The starting design is a 64-residue, three-helix minibinder that lays its second and third helices against a bacterial nucleotidyltransferase domain protein.

Target: MSRTALELTTEEWRAYRPIQKPSEPQAEERFGQAWEIACRAARLLRERFGATRVVIFGSLAHRTRFHPWSDIDLAAWGIPAAQFYRAVAAVTGLTPDFEVSLVDPEGCRPAVQESIEREGVDL

Starting binder: MSVEERLAEELRRLVEEQAGNLTQEVMERYVDLIEEKLDDPAARRRSFELFLEMVREWNRRRRQ

Here is the predicted structure of the unmutated complex.
């Protein structure tokens, strides 16, 4: 299969990527930063969107599962369905340094619902 | 050009204006554009989902 002129090697791609990231921090430092961002997200969800309960789940809920590039996985109850995507937008924009994911526990897949209920940590 | 395609072009413009820094302001500005340009709830959700994937792809590239 021939490559188009637009296909790039890894080195060529690095030349075109945006601002180079700072040195990767130690996993313990990133874990603390992720927890602080999750707490900021929970306050935002309660104060601006009426969330009644906010839960961390996934790798951030278990220190031993966390790695430096782990997502921040949140679930929130009490946000009107019509406003949910605005809440997703708001928490996604809190930081470029972590991917913040927000799910609606009443509308997500059963496996995700089970993860939230069994391993979730209330904020 | 479709409304969704015009919204995608506007997102690209917003990203360029912020030098790729997809802040809360950029995210909320795009949500406002979606609601301004589209009345159909399904179209709004589709457009937001496409926008969110672009933001996540941009952030993944920055972390590499």
């Amino acid at each position: 299969m021939s490559r188009t002129a637009l296909e790039l090697t890894t080195e060529e791609w690095r030349a075109y990527r945006p601002i180079q990231k700072p040195s990767e921090p130690q996993a313990e430092e990133r874990f603390g930063q992720a927890w602080e961002i999750a707490c900021r997200a929970a306050r935002l969800l309660r104060e601006r969107f009426g969330a009644t309960r906010v839960v961390i789940f996934g790798s951030l809920a278990h220190r031993t599962r966390f790695h430096p590039w782990s997502d921040i996985d949140l679930a929130a109850w009490g946000i009107p369905a019509a406003q949910f995507y605005r809440a997703v937008a708001a928490v996604t924009g809190l930081t470029p340094d972590f991917e913040v994911s927000l799910v609606d526990p009443e509308g997500c897949r059963p496996a995700v619902q089970e993860s939230i209920e069994r391993e979730g940590v209330d904020l | 050009m479709s409304v969704e395609e015009r919204l995608a072009e506007e997102l690209r413009r917003l990203v360029e204006e912020q030098a790729g820094n997809l802040t809360q302001e950029v995210m909320e500005r795009y949500v406002d554009l979606i609601e301004e340009k589209l009345d159909d709830p399904a179209a709004r959700r589709r457009s937001f989902e496409l926008f969110l994937e672009m933001v996540r792809e941009w952030n993944r590239r920055r972390r590499q």

Every structure and outcome here is computed, by predicting the complex and assessing its interface, and none is measured.

The binder's Met27, Val31, Phe48 and Leu52 cover a target helix from Tyr85 to Thr92. Alongside, binder Asp32 and Glu35 pair with target Arg86, and binder Glu28 with target Arg48. Further along the charges reverse, with binder Arg56 and Arg63 meeting target Glu99. Each mutant is made from the incumbent, the best binder so far, and judged against it.

The E28T+R61K mutant looks like a step backward in the prediction. Glu28 had a salt bridge to target Arg48, and Arg61 lay against target Trp13. Threonine cannot replace that charge, but the mutant has no reliable placement, and either mutation could be responsible.

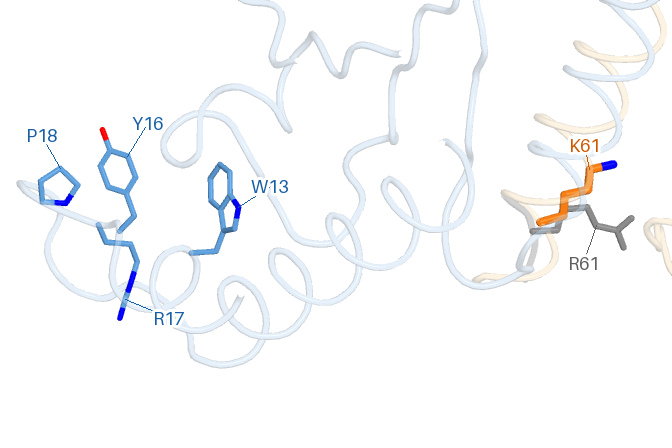
R61K near target Trp13 and Pro18, with the old side chain gray, the new one orange and target residues blue. Only one of the repeated predictions is pictured each time, with dashes for its possible hydrogen bonds; a bond that most other predictions lack is treated as absent in the text.

The E28D+R63A variant is predicted to bind less avidly than the incumbent. Its placement is also uncertain. Aspartate shortens the reach toward target Arg48, while alanine removes the side chain that met target Trp69 and Glu99, so both are plausible costs.

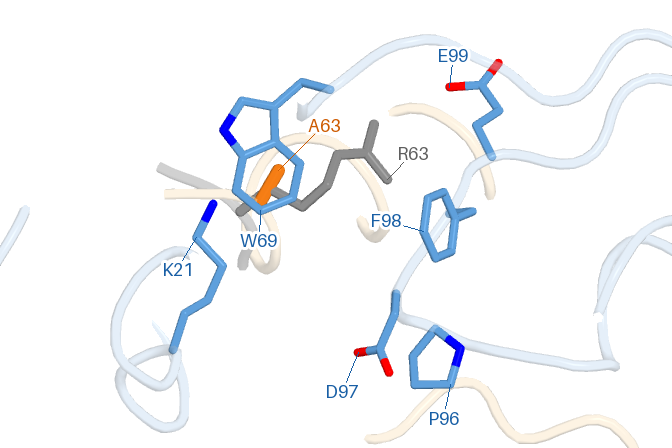
R63A laid onto the earlier pose, near target Trp69 and Glu99.

Computationally, the binder carrying R45M binds comparably to the incumbent, which stays. Arg45, on helix 3, had no steady partner, whereas methionine rests against target Tyr85. The binder shifts, gaining a hydrogen bond from Arg56 to the backbone of target Val100 but taking Trp58 off target Pro18, perhaps an even trade.

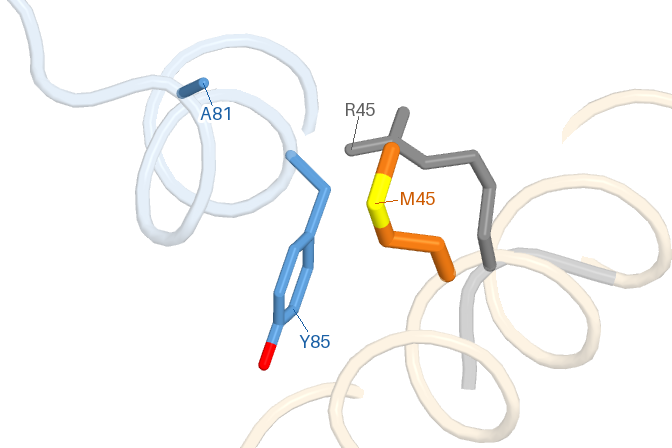
R45M beside target Ala81 and Tyr85.

The complex with the M27V+R56Y variant is predicted to be less tight than the incumbent's. No trustworthy pose emerges. Valine may be too short to cover target Ala89 and Thr92 as Met27 did, and tyrosine cannot reproduce Arg56's salt bridge to target Glu99.

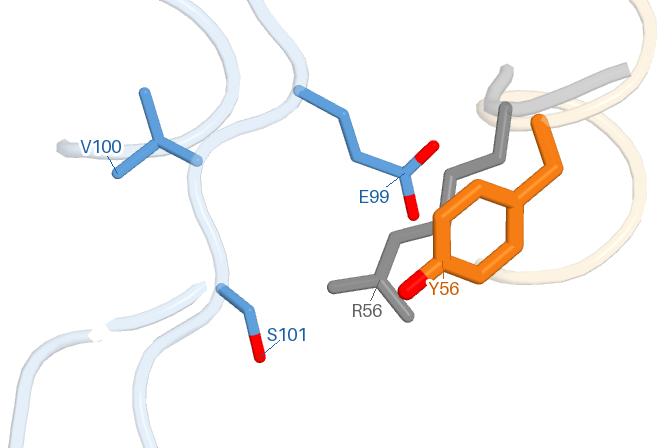
R56Y laid onto the earlier pose, beside target Glu99, Val100 and Ser101.

Honestly, the modelled E35F+R63M mutant looks like a step backward. Glu35 hydrogen-bonded to target Tyr85 and paired with target Arg86, while Arg63 paired with target Glu99. The hydrophobic replacements give up complementary charge on both helices, a possible reason why the model cannot place this binder with confidence.

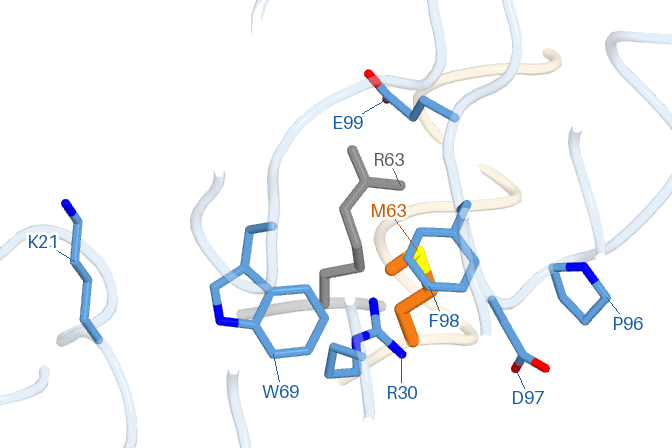
R63M among target Trp69, Pro96, Asp97 and Glu99.

The R56K+R63A variant is expected to bind less avidly than the incumbent. Both arginines engaged target Glu99, and a lone lysine may be a poor substitute for their broad guanidinium groups. There is no dependable pose to check that against.

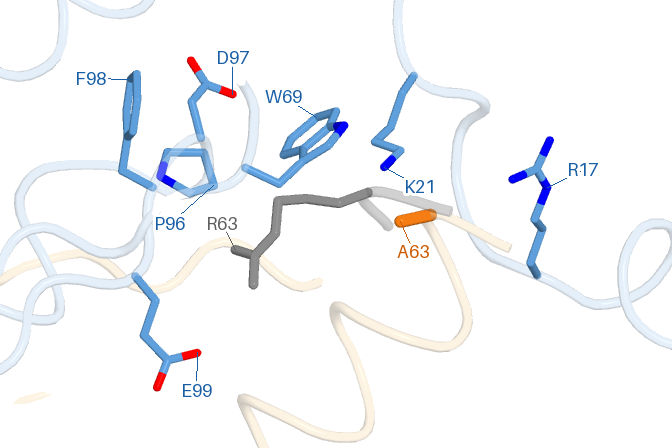
R63A laid onto the earlier pose, with target Trp69 and Pro96 through Glu99.

Computationally, the binder carrying D32W compares unfavorably with the incumbent. Its docking is unresolved, but here a single mutation is responsible. A bulky, neutral indole replaces the carboxylate that paired with target Arg86, so lost charge, crowding or both could be at work.

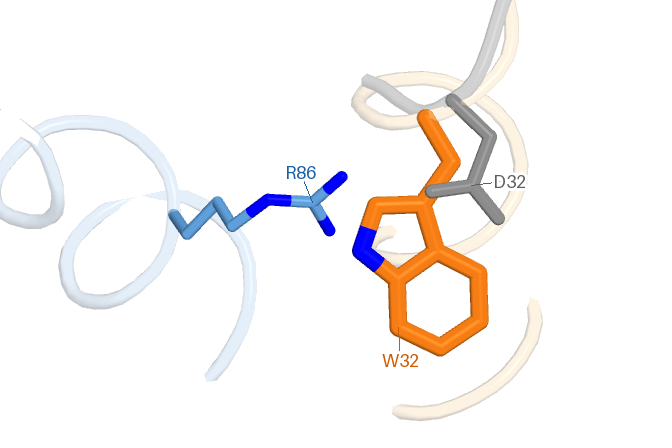
D32W laid onto the earlier pose, beside target Arg86.

The complex with the T23N variant is predicted to be far tighter, and this becomes the incumbent. The residue sits in the loop before helix 2 and only grazes target Gly93, whether threonine or asparagine. The binder shifts, and Arg56 gains a hydrogen bond to the backbone of target Val100, while Gln24 and Trp58 lose their packing against target Gly93 and Pro18, respectively. Asparagine may favor a different loop geometry. Still, R45M gained the same hydrogen bond without benefit, so the contacts don't explain an effect this large.

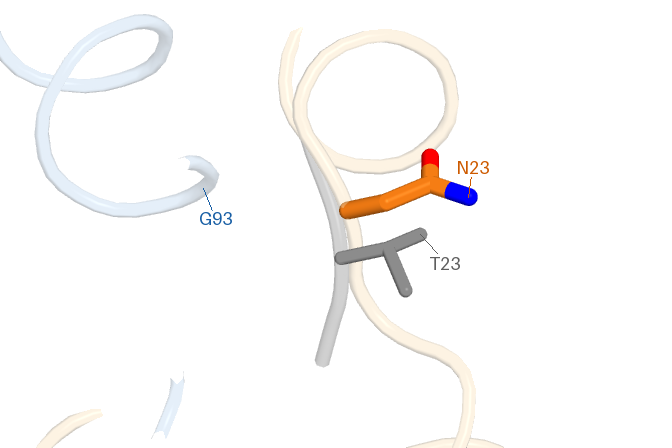
T23N beside target Gly93.

The D32E+R63M mutant looks like a large step backward in the prediction. Asp32 paired with target Arg86, and Arg63, in the incumbent's new pose, met the target's Pro96 backbone and Asp97. Neither replacement finds a steady partner, even though glutamate keeps the charge. The binder also moves, breaking the salt bridges from Glu28 to target Arg48 and from Arg60 to target Glu99.

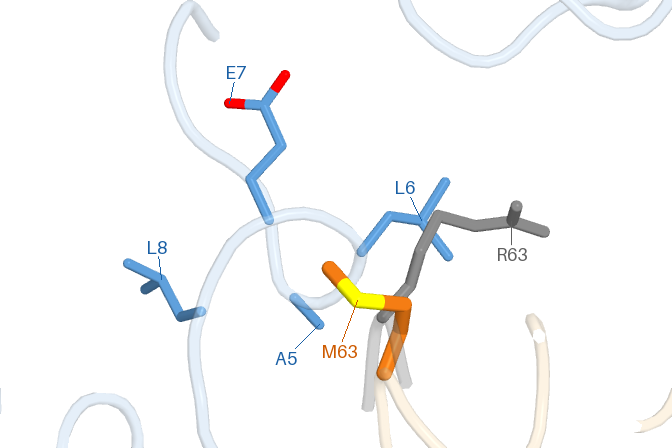
R63M with the old binder laid onto the new pose, near target Ala5 through Leu8.

The W58V variant is predicted to bind more avidly than the incumbent and is carried forward. Neither side chain at this helix 3 position holds a steady contact with the target. Binder Gln24 settles back against target Gly93, so the benefit of shedding the large ring is presumably indirect.

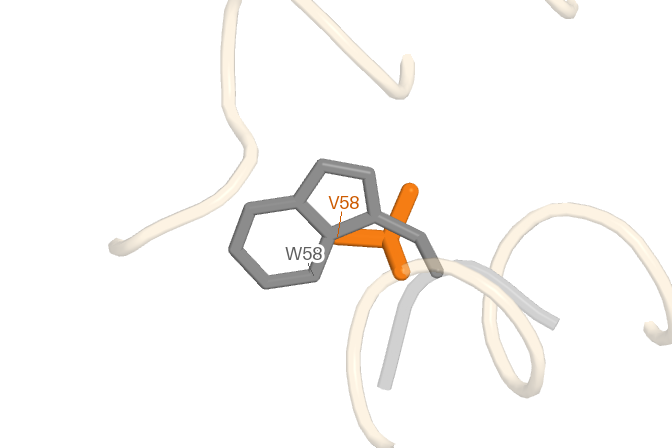
W58V, with no target residue close enough to be drawn.

Computationally, the binder carrying V3A+F51M compares favorably with the incumbent, and both mutations are kept. These positions, on helices 1 and 3, lack steady target contacts before and after. Elsewhere, binder Glu28 gains a salt bridge to target Arg86 and binder Arg45 reaches target Tyr85. Against that, the tyrosine loses its contact with binder Val31 and its hydrogen bond to binder Glu35, and Gln24's packing against target Gly93 lapses. A subtle repacking of the bundle is plausible, though neither mutation can take the credit alone.

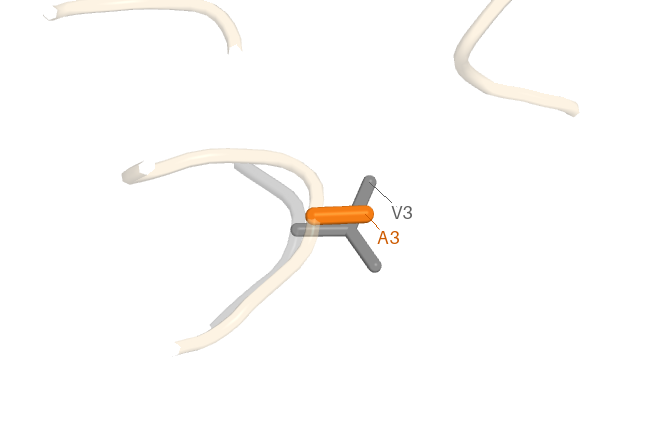
V3A, with no target residue near enough to show.

The complex with the R45Y variant is predicted to be about as tight as the incumbent's, so arginine stays. Arg45's contact with target Tyr85 disappears, and the new ring finds no lasting substitute. As with R45M, that contact seems to count for little.

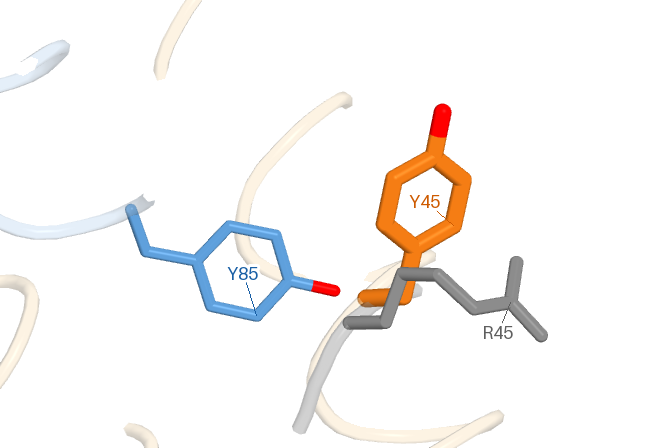
R45Y near target Tyr85.

Honestly, the modelled V26T+E28Y mutant looks like an improvement, and it takes over as incumbent. Position 28 trades salt bridges with target Arg48 and Arg86 for a ring lying against target Arg86 and Ala90, and aromatic faces generally suit arginine. Binder Gln24 regains its packing against target Gly93 and hydrogen-bonds to the backbone of target Ala90, while binder Asn59 bonds to that of target Pro96. Position 26 has no steady target contact either way, but may contribute indirectly.

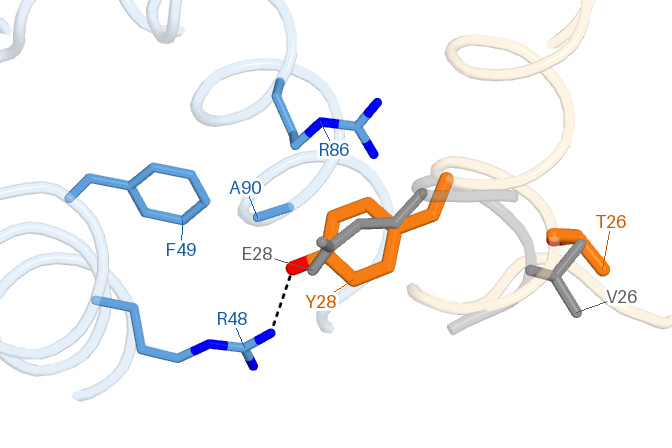
E28Y and V26T, with target Arg48, Phe49, Arg86 and Ala90.

The V31L+L52M variant is expected to bind far less avidly than the incumbent. Val31 touched target Arg86, and leucine reaches target Tyr85 and Ala89 as well. Met52 keeps Leu52's contact with target Thr92 but loses target Val88. Binder Arg56 and Asn59 also lose their hydrogen bonds to the target backbone. The central patch seems sensitive to shape, so that even conservative swaps can disturb contacts further along.

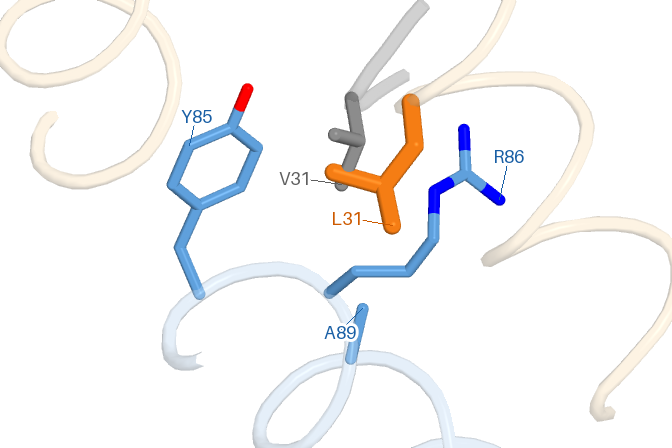
V31L against target Tyr85, Arg86 and Ala89.

The binder carrying N59W is computed to bind less well than the incumbent. Tryptophan keeps the hydrogen bond to the backbone of target Pro96, but moves its packing from that proline to target Phe98 and Glu99. Binder Leu22 leaves target Pro96, Leu52 leaves target Thr92, and Arg56 loses its bond to target Val100. Accommodating the indole appears to cost more than it gains, even with Gln24 newly touching target Leu94.

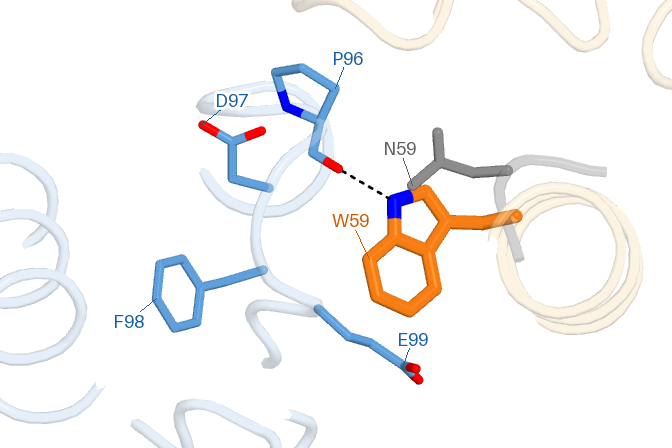
N59W beside target Pro96, Asp97, Phe98 and Glu99.

The complex with the Y28E+K37R variant is predicted to be about as tight as the incumbent's, and neither mutation is kept. Glutamate restores the salt bridges to target Arg48 and Arg86, while target Ala90 loses its packing with binder Tyr28 and Gln24. Position 37, on helix 2, remains without a steady partner. Charge pairing and aromatic packing may thus be comparable at position 28, which cautions against crediting the V26T+E28Y gain to tyrosine alone.

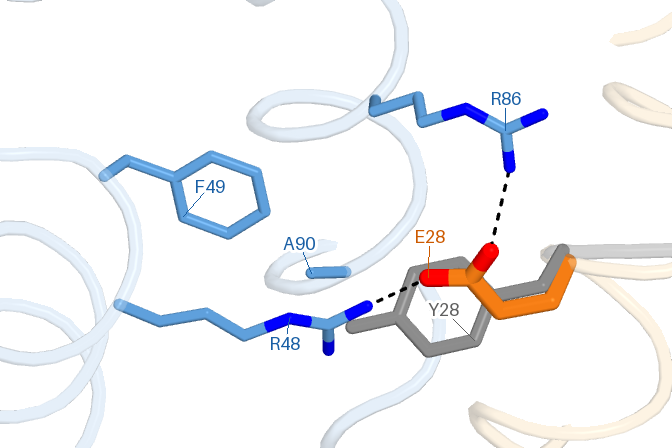
Y28E among target Arg48, Phe49, Arg86 and Ala90.

The Y28L+R44A mutant looks like a step backward in the prediction. Leucine still touches target Arg86 but misses target Ala90. Binder Gln24 loses its hydrogen bond to that alanine and its packing against target Gly93, and binder Leu22 leaves target Pro96, although Arg45 gains a hydrogen bond to target Tyr85. Leucine offers neither tyrosine's reach nor glutamate's charge, but an indirect cost from position 44, which has no steady target contact, cannot be excluded.

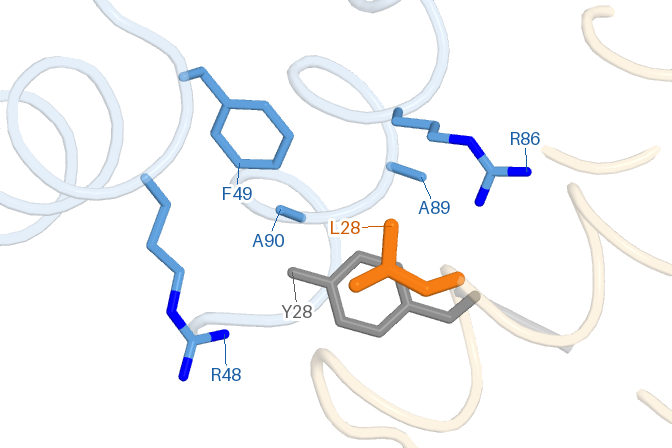
Y28L near target Arg48, Arg86, Ala89 and Ala90.

The L22D+R63K variant is expected to bind far less avidly than the incumbent. Leu22 gave target Pro96 a nonpolar partner in the binder's loop, whereas aspartate merely brushes target Gly93. Arg63, despite lying near the like charge of target Arg30, bonded to the backbone of target Asp97 and paired with target Glu99. Lysine only skims target Pro96, and binder Asn59 loses its hydrogen bond there. Together, the mutations seem to loosen the hold on this target loop.

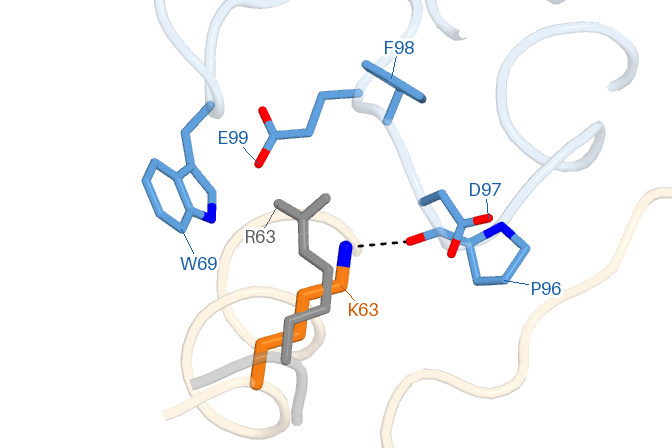
R63K with target Trp69 and Pro96 through Glu99.

The best design overall carries V3A+T23N+V26T+E28Y+F51M+W58V. It is predicted to bind far better than the start, with a confidently modelled interface.

Final binder: MSAEERLAEELRRLVEEQAGNLNQETMYRYVDLIEEKLDDPAARRRSFELMLEMVREVNRRRRQ

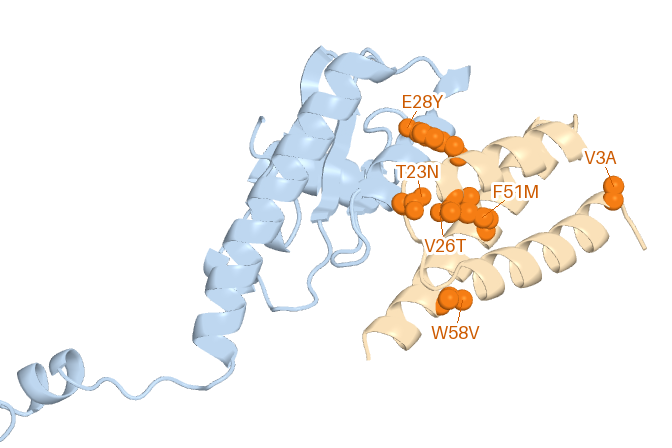
The whole final complex, with the target pale blue, the binder pale orange and side chains that differ from the start as orange spheres.

Against this target, the predictions favor a closely fitted hydrophobic patch, made of binder Met27, Val31, Phe48 and Leu52, over the target helix from Tyr85 to Thr92. Target Arg86 is best served by binder Asp32 and Glu35, with tyrosine or glutamate at position 28. Binder Gln24 hydrogen-bonds to the target backbone at Ala90 and Gly93, though it and Phe48 are never varied. The target's Pro96 to Val100 stretch favors a binder with nonpolar Leu22, compact polar Asn59 and arginines at 56, 60 and 63. Away from the main contacts, the binder is predicted to do better with Asn23, the clearest single gain, and with Val58, while position 45 is tolerant.

The predictions disfavor tryptophan at binder positions 32 and 59. On the less direct evidence of paired mutations, they also argue against reshaping the hydrophobic patch, putting an acid at position 22, using threonine, aspartate or leucine at 28, or replacing Arg63. Keeping a residue's charge or hydrophobicity is no guarantee here, because length and shape appear to matter too.